# Fitting a nanobody to a RovC-like DNA-binding domain

How does a binder cover a leucine-rich helical surface without stranding the charged groups scattered across it? That is the problem posed by this target, a T6SS transcription factor RovC-like DNA-binding domain-containing protein from Alphaproteobacteria, possibly just one domain of it. All structures and binding effects here are predicted by computation, not measured.

Target sequence: MPKPELNPEIVEDVPWSETITDYDERHLIVYLRLLDAVAAGASDEAMSRIVLGIDPAREAERSRNALASHLRRARWMSDNGYRHLLTTGAH

Starting nanobody: QVQLVESGGGLVQAGGSLRLSCAASGLTSSIRIVGWFRQAPGKEREFVAAIFKSGSTNYADSVKGRFTISRDNSKNTQYLQMNSLKPEDTAVYYCAALSVYEDEDAEWFNYWGQGTQVTVSS

Backbone model:
Amino acid sequence: MPKPELNPEIVEDVPWSETITDYDERHLIVYLRLLDAVAAGASDEAMSRIVLGIDPAREAERSRNALASHLRRARWMSDNGYRHLLTTGAH
Amino acid sequence: QVQLVESGGGLVQAGGSLRLSCAASGLTSSIRIVGWFRQAPGKEREFVAAIFKSGSTNYADSVKGRFTISRDNSKNTQYLQMNSLKPEDTAVYYCAALSVYEDEDAEWFNYWGQGTQVTVSS
């Protein structure tokens, strides 16, 4: 079973792979929170501040870059990654 | 703890339709993803469809355009509408869920139902 972190460190550019990475396993909850926030119509500023813990007023460039890369990866997880994780405990 | 109970399986002729239900109970607020897997005799269990708390859906290529997953949050129940059924859809269908507990440490668990048999006759 992967070991997700509740408040993992956020990098600006998510390591990209066509498979689930160690970074992804630590950030599983972050991706789910982002997917929920998008569905609820949250602003980019709110997602960065609340989900990523990056203040866009103080770190505008870091905020924009981190949010974009994590949203892109969260979408890939939604389309591909999580289906594989659902089978991990299968009997 | 989360419990999942499938229903709606049965025998149907090819080209027919069936709707599976998966009722969840227990700590249902922790559920982030629910979905369906199926296993035919002599084959490995395969992914069918999933629906996220966000409302996003995901389908296996073999069922796209024929199957639709949906949910009713007021009943903690998700549904798999299966149309244009084929003999190769014959399998035991399992409901699955991913729950996330965000207390002191992040924890996640997979839960599985008991399965419901779907048989598609030609």
């Amino acid at each position: 079973m992967p070991k997700p972190e509740l408040n993992p460190e956020i990098v600006e550019d998510v390591p990209w792979s066509e498979t689930i990475t160690d970074y992804d396993e630590r950030h599983l909850i972050v991706y789910l929170r982002l997917l929920d926030a998008v569905a609820a119509g949250a602003s980019d500023e709110a997602m960065s501040r609340i989900v990523l813990g990056i203040d866009p007023a103080r770190e505008a460039e870091r905020s924009r870059n981190a949010l974009a890369s994590h949203l892109r990866r969260a979408r890939w997880m939604s389309d591909n990654g999580y289906r594989h994780l659902l089978t991990t405990g299968a009997h | 703890q989360v419990q999942l109970v499938e229903s709606g399986g049965g025998l149907v002729q090819a080209g027919g339709s069936l709707r599976l239900s998966c009722a969840a109970s227990g700590l249902t607020s922790s559920i982030r993803i629910v979905g369906w897997f199926r296993q035919a005799p002599g084959k490995e269990r395969e992914f069918v469809a999933a629906i996220f708390k966000s409302g996003s859906t995901n389908y296996a290529d073999s069922v796209k355009g024929r199957f639709t997953i949906s949910r009713d949050n007021s009943k903690n129940t998700q549904y798999l509408q299966m149309n244009s059924l084929k003999p190769e859809d014959t399998a035991v269908y399992y409901c699955a869920a991913l729950s996330v507990y965000e207390d002191e440490d992040a924890e996640w668990f997979n839960y599985w139902g008991q399965g419901t048999q779907v048989t598609v006759s030609s």

Numbering runs sequentially along each chain, not by an antibody scheme. Substitutions are always in the nanobody, and each trial modifies the template, the best design so far.

## 1. N58Y and F109I

Do N58Y and F109I favour binding or disfavour it? They are predicted to disfavour it strongly.

The binder's N58, in CDR2, hydrogen-bonds to target R83 and the backbone of S78, while its F109, in CDR3, has no lasting contact. The variant cannot be placed reliably. Tyrosine may be too bulky for asparagine's role, but neither substitution is tested alone.

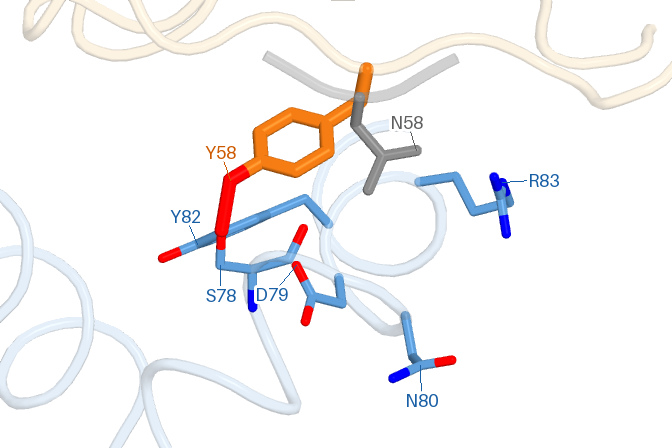
N58Y near target S78, Y82 and R83, with the old side chain gray, the new one orange and target residues blue. The close-ups each come from a single predicted structure, whose polar contacts are dashed; the description keeps to bonds found in a majority of the models.

## 2. A106L and F109Q

Would A106L with F109Q hurt binding? Yes, the pair is predicted to hurt.

In CDR3, leucine keeps alanine's contacts with target P4, E5 and L6 and adds I29, while position 109 stays disengaged. However, binder V100 loses target I29, and binder W108 trades target L85 for L32 and Y82. The larger side chain may displace its neighbours.

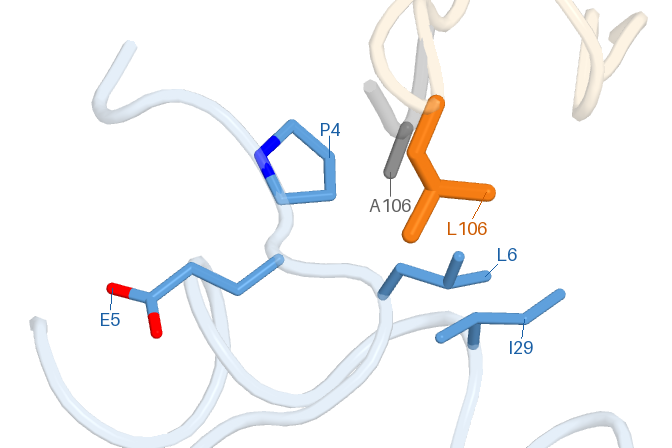
A106L beside target P4, E5, L6 and I29.

## 3. S54P and N110T

Does the S54P/N110T variant gain or lose affinity relative to the template? It loses predicted affinity.

In CDR2, serine only grazes target L35, D36 and A39; proline rests on A39. In CDR3, threonine still touches target L86 but lacks asparagine's hydrogen bonds to the L85 and L86 backbone. Binder N58 also loses its bond to target S78, so the cause is uncertain.

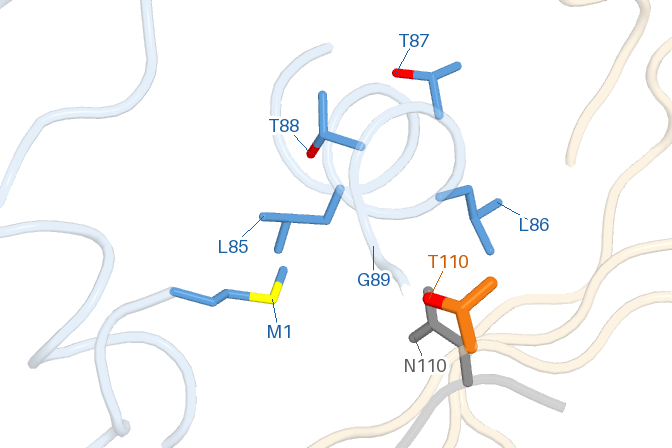
N110T beside target L85, L86 and T87.

## 4. Y59F and L98E

Are Y59F and L98E favourable or unfavourable for binding? Strongly unfavourable, the prediction says.

In the template, binder Y59 (CDR2) brushes target R83, and binder L98 (CDR3) brushes target L86. No dependable complex emerges for the variant. Burying a carboxylate beside leucine is a plausible cost, though the pair is not separated.

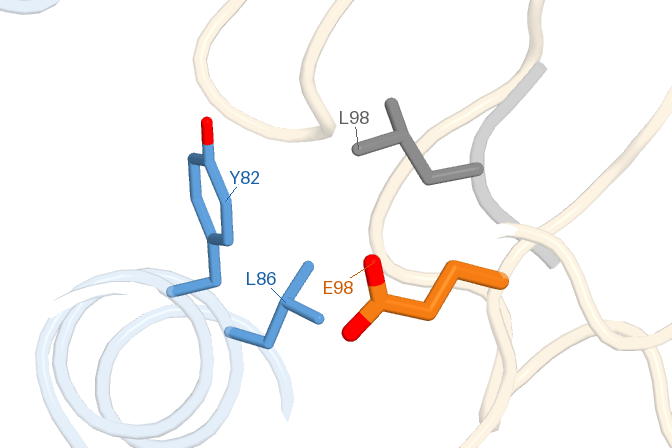
L98E near target Y82 and L86.

## 5. S54T and E102H

Would S54T with E102H weaken the binder's hold? Yes, it is predicted to weaken it greatly.

The binder's E102, in CDR3, lies against target L6 and I29 and forms a salt bridge with R33. Histidine cannot supply that negative charge, and threonine adds a branch at lightly engaged position 54. The variant's placement is uncertain, so blaming the charge remains an inference.

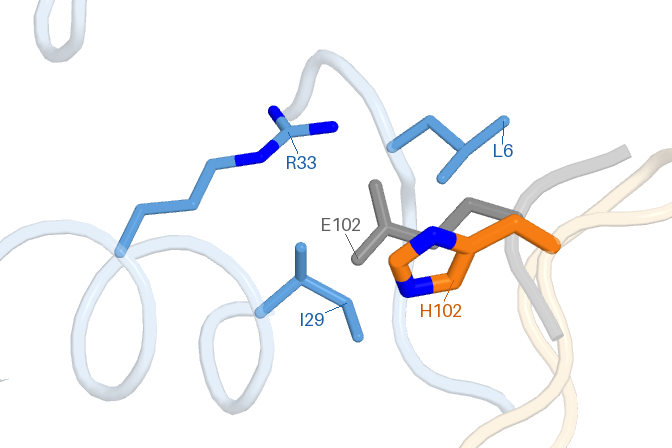
E102H near target L6, I29 and R33.

## 6. F52S and S54N

Is affinity gained or lost with F52S and S54N? It is predicted to fall.

The binder's F52, in CDR2, spans target L32, L35, S78 and Y82; serine holds none of them steadily. Asparagine at 54 only skims target L35 and A39. Losing the ring probably uncovers a hydrophobic patch, outweighing new CDR3 contacts.

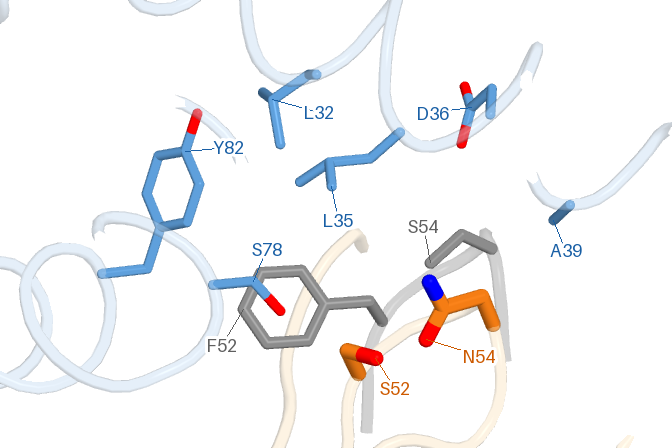
F52S and S54N near target L32, L35, A39 and Y82.

## 7. V100L

Does V100L favour binding or disfavour it? The model disfavours it.

Both side chains at this CDR3 position meet target I29, so the extra carbon finds no new partner. Nearby contacts shift, with binder A106 losing target E5, but they do not clearly explain the decline.

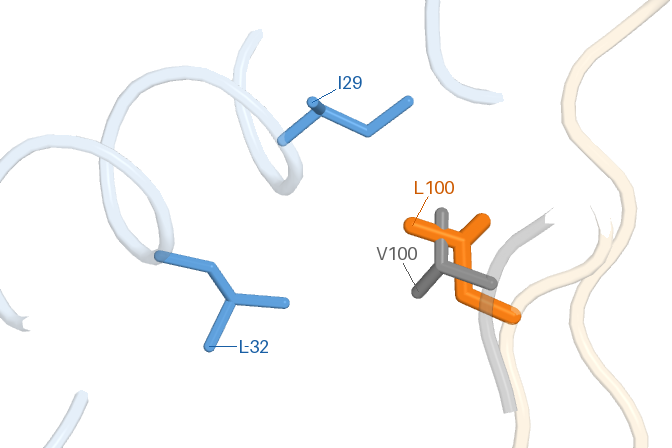
V100L beside target I29 and L32.

## 8. S56F and F109T

Would S56F with F109T hurt binding? No, the pair is predicted to help, and this variant becomes the template.

In CDR2, serine hardly reaches target S78, whereas phenylalanine covers L35 and V38. Position 109 remains out of contact, and binder L98 settles against target L85 and L86. Burying nonpolar surface under the ring is the likeliest explanation, although F109T may contribute.

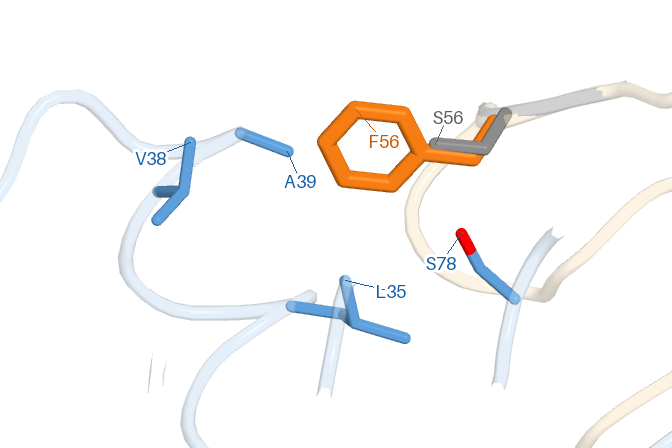
S56F near target L35, V38, A39 and S78.

## 9. F56M and V100P

Does the F56M/V100P variant gain or lose affinity? It suffers a large predicted loss.

The template's F56 covers target L35 and V38, and its V100 meets target I29. The variant has no trustworthy bound arrangement. Methionine exchanges a flat ring for a flexible chain, and proline constrains the CDR3 backbone; either could be responsible.

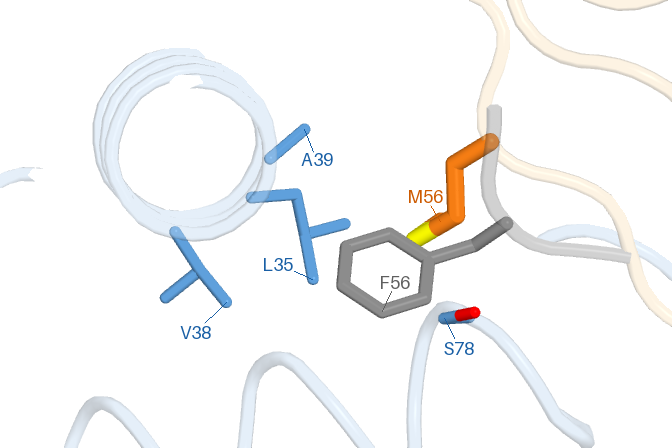
F56M near target L35, V38 and A39.

## 10. E107N

Is E107N favourable or unfavourable for binding? It is predicted to be favourable, and it is carried forward.

This CDR3 glutamate only grazes target P4; asparagine grazes P4 and H91. The contacts do not explain the gain, though shedding an unpaired charge at the interface's edge could help.

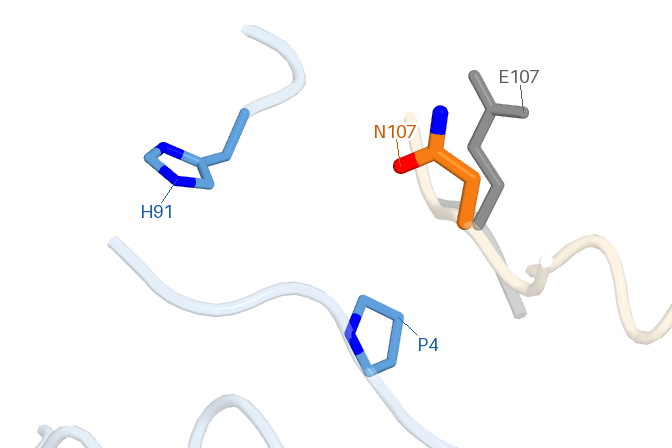
E107N near target P4 and H91.

## 11. I33P and S54N

Would I33P with S54N harm binding? Yes, severely, according to the prediction.

The binder's I33, in CDR1, rests on target Y82, which proline scarcely reaches. Asparagine at 54 hydrogen-bonds to the target's L35 backbone and touches A39, but binder F52 loses target L32 and binder F56 loses target V38. Proline may disturb the support for these rings.

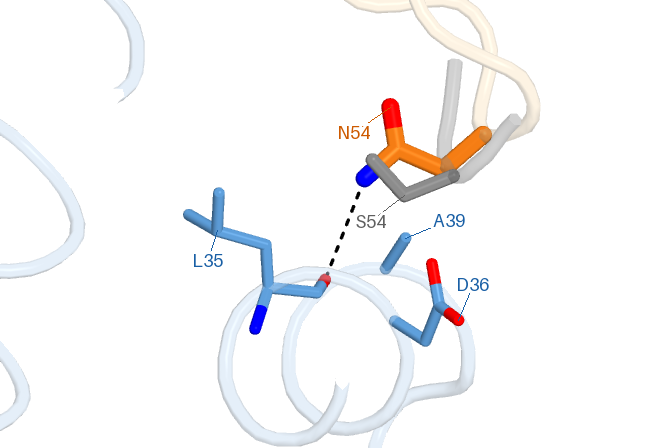
S54N beside target L35, D36 and A39.

## 12. F52D and N110A

Is affinity gained or lost with F52D and N110A? Predicted affinity drops sharply.

Aspartate at 52 retains only glancing contact with target L35 and S78. Alanine at 110 touches target L86 but gives up hydrogen bonds to the backbone of L85, L86 and T88. As with F52S, the missing ring is a likely cause, here with a charge left facing hydrophobic surface.

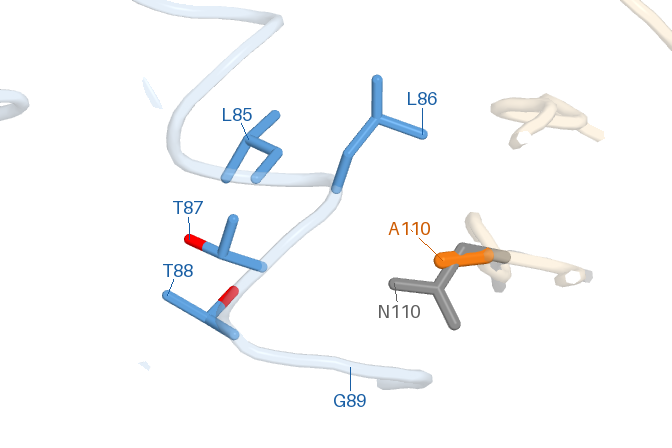
N110A beside target L85, L86 and T88.

## 13. W108Y

Does W108Y favour binding or disfavour it? Neither, the prediction suggests, so the template keeps tryptophan.

In CDR3, tyrosine preserves contact with target P4, L28, L85 and G89, loses H91 and hydrogen-bonds to E25. Binder N110 meanwhile loses its bonds to target L85 and T88. Either aromatic ring appears able to fill this space.

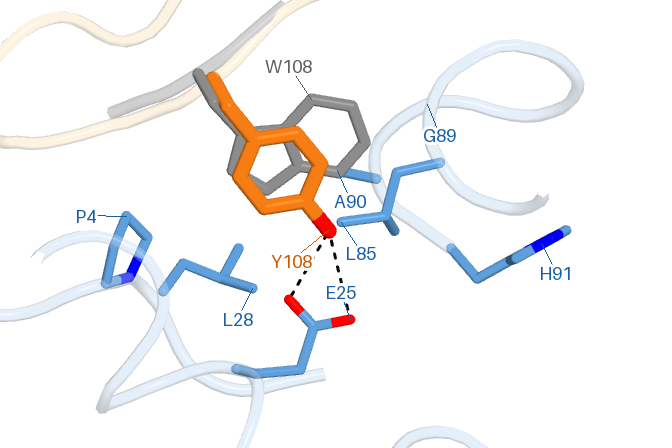
W108Y among target P4, E25, L28 and L85.

## 14. D105I

Would D105I hurt how the binder sticks? Yes, it is expected to hurt.

The binder's D105, in CDR3, forms a salt bridge with target K3, while isoleucine finds no stable partner. With no other substitution present, the lost charge pair is the natural explanation.

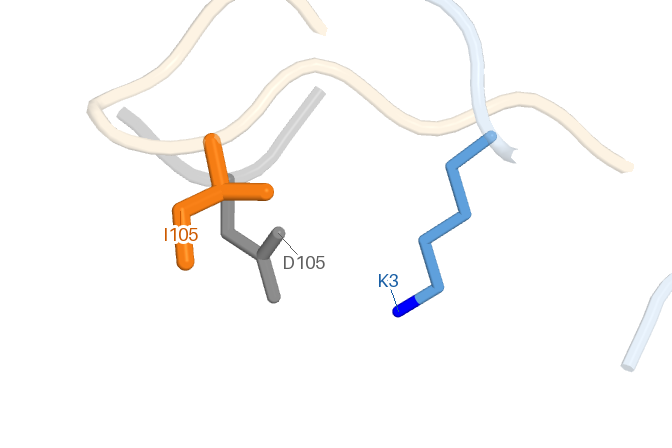
D105I near target K3.

## 15. N110T

Does the N110T variant gain or lose affinity? Neither; predicted affinity is about conserved, and asparagine stays.

Threonine gives up the hydrogen bonds to the target backbone but lies against target L86 and G89, which may compensate. This points toward S54P as the problem in trial 3, although the template has since changed.

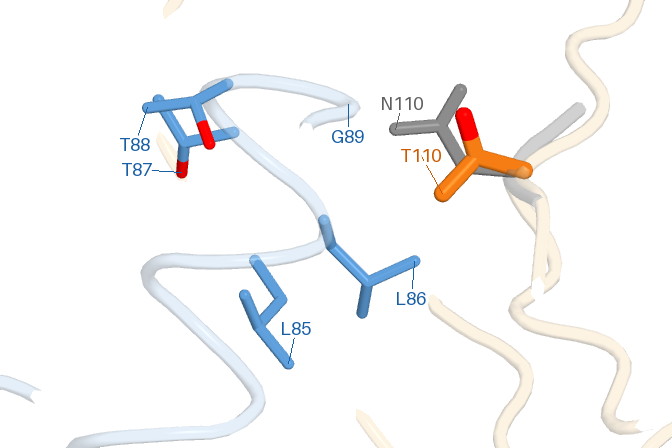
N110T beside target L85, L86, T88 and G89.

## 16. Y59D

Is Y59D favourable or unfavourable for binding? Apparently neither in the model, and the template is unchanged.

Tyrosine only brushes target R83, and aspartate forms no persistent contact, salt bridge included. Such tolerance at 59 casts more suspicion on L98E in trial 4.

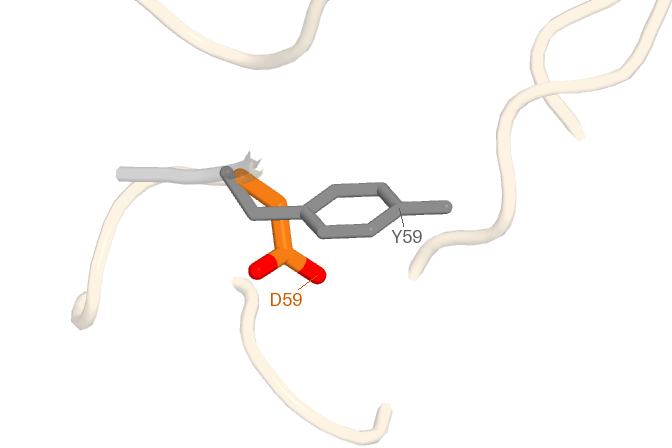
Y59D, with no target residue close enough to be drawn.

## 17. R32D and S54E

Would R32D with S54E weaken binding? Yes, the predicted damage is large.

The binder's R32, in CDR1, forms a salt bridge with target D36. Aspartate keeps the contact with target L32 but loses that bridge, while glutamate at 54 brings its own negative charge close to D36. Repulsion probably replaces attraction, though each substitution's share is unknown.

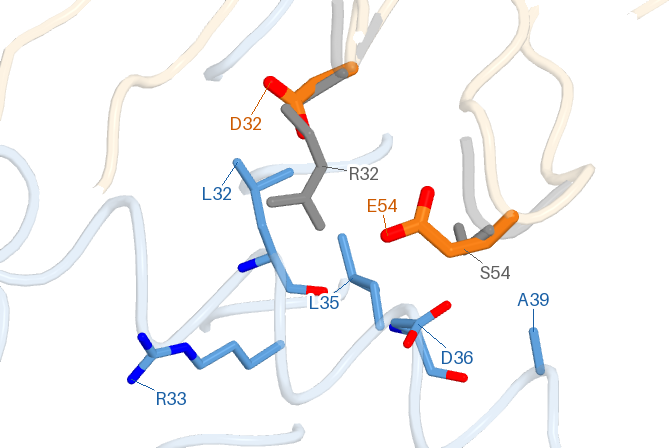
R32D and S54E near target L32, R33 and D36.

## 18. S54N and A106P

Is affinity gained or lost with S54N and A106P? It is predicted to rise, and both are kept.

Serine at 54 lies against target L35 and D36; asparagine hydrogen-bonds to D36 and reaches A39. Proline retains alanine's contacts with target P4 and L6 and may stiffen CDR3. Neither earns sole credit: S54N also appears in two poorer variants, alongside F52S or I33P.

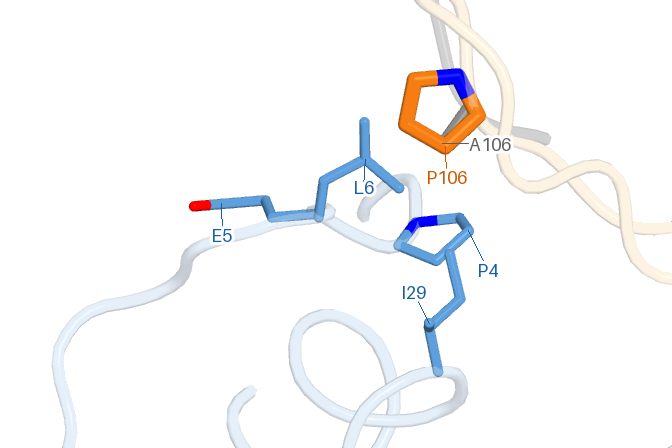
A106P near target P4, E5, L6 and I29.

## What the target asks of a binder

The best design carries S54N, S56F, A106P, E107N and F109T. It is predicted to bind far better than the starting nanobody, with a confidently modelled interface.

Final nanobody: QVQLVESGGGLVQAGGSLRLSCAASGLTSSIRIVGWFRQAPGKEREFVAAIFKNGFTNYADSVKGRFTISRDNSKNTQYLQMNSLKPEDTAVYYCAALSVYEDEDPNWTNYWGQGTQVTVSS

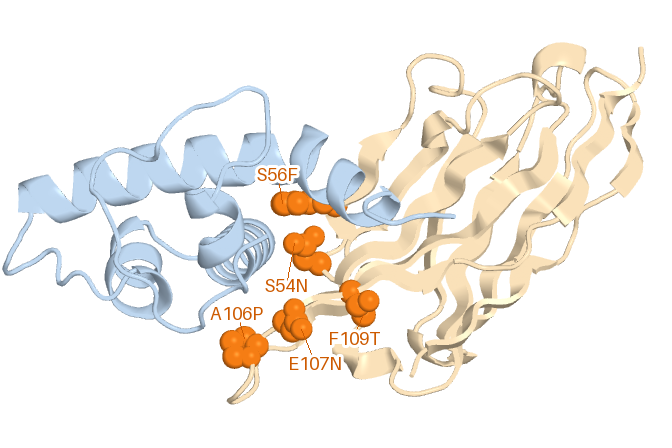
The final complex, with the target pale blue, the binder pale orange and side chains that differ from the start as orange spheres.

The predictions favour aromatic rings over the target's nonpolar surface: binder F52 on target L32 and Y82, binder F56 on target L35 and V38, and tryptophan or tyrosine at 108 against target P4, L28 and L85. Binder I33, L98 and V100 add aliphatic packing, and framework F37, F47 and W112 cover target R83, L86 and T87.

They also favour complementary charges, pairing binder R32, E102 and D105 with target D36, R33 and K3, respectively. Neutral asparagine suits binder positions 54 and 107, and proline at 106 accompanies a gain. Position 110 accepts asparagine or threonine, and 59 appears permissive.

Leucine at 100 and isoleucine at 105 are individually disfavoured. Paired substitutions suggest, less firmly, avoiding small polar residues at 52, bulk at 58 or 106, proline at 33 or 100, and negative charge facing target D36 or L86.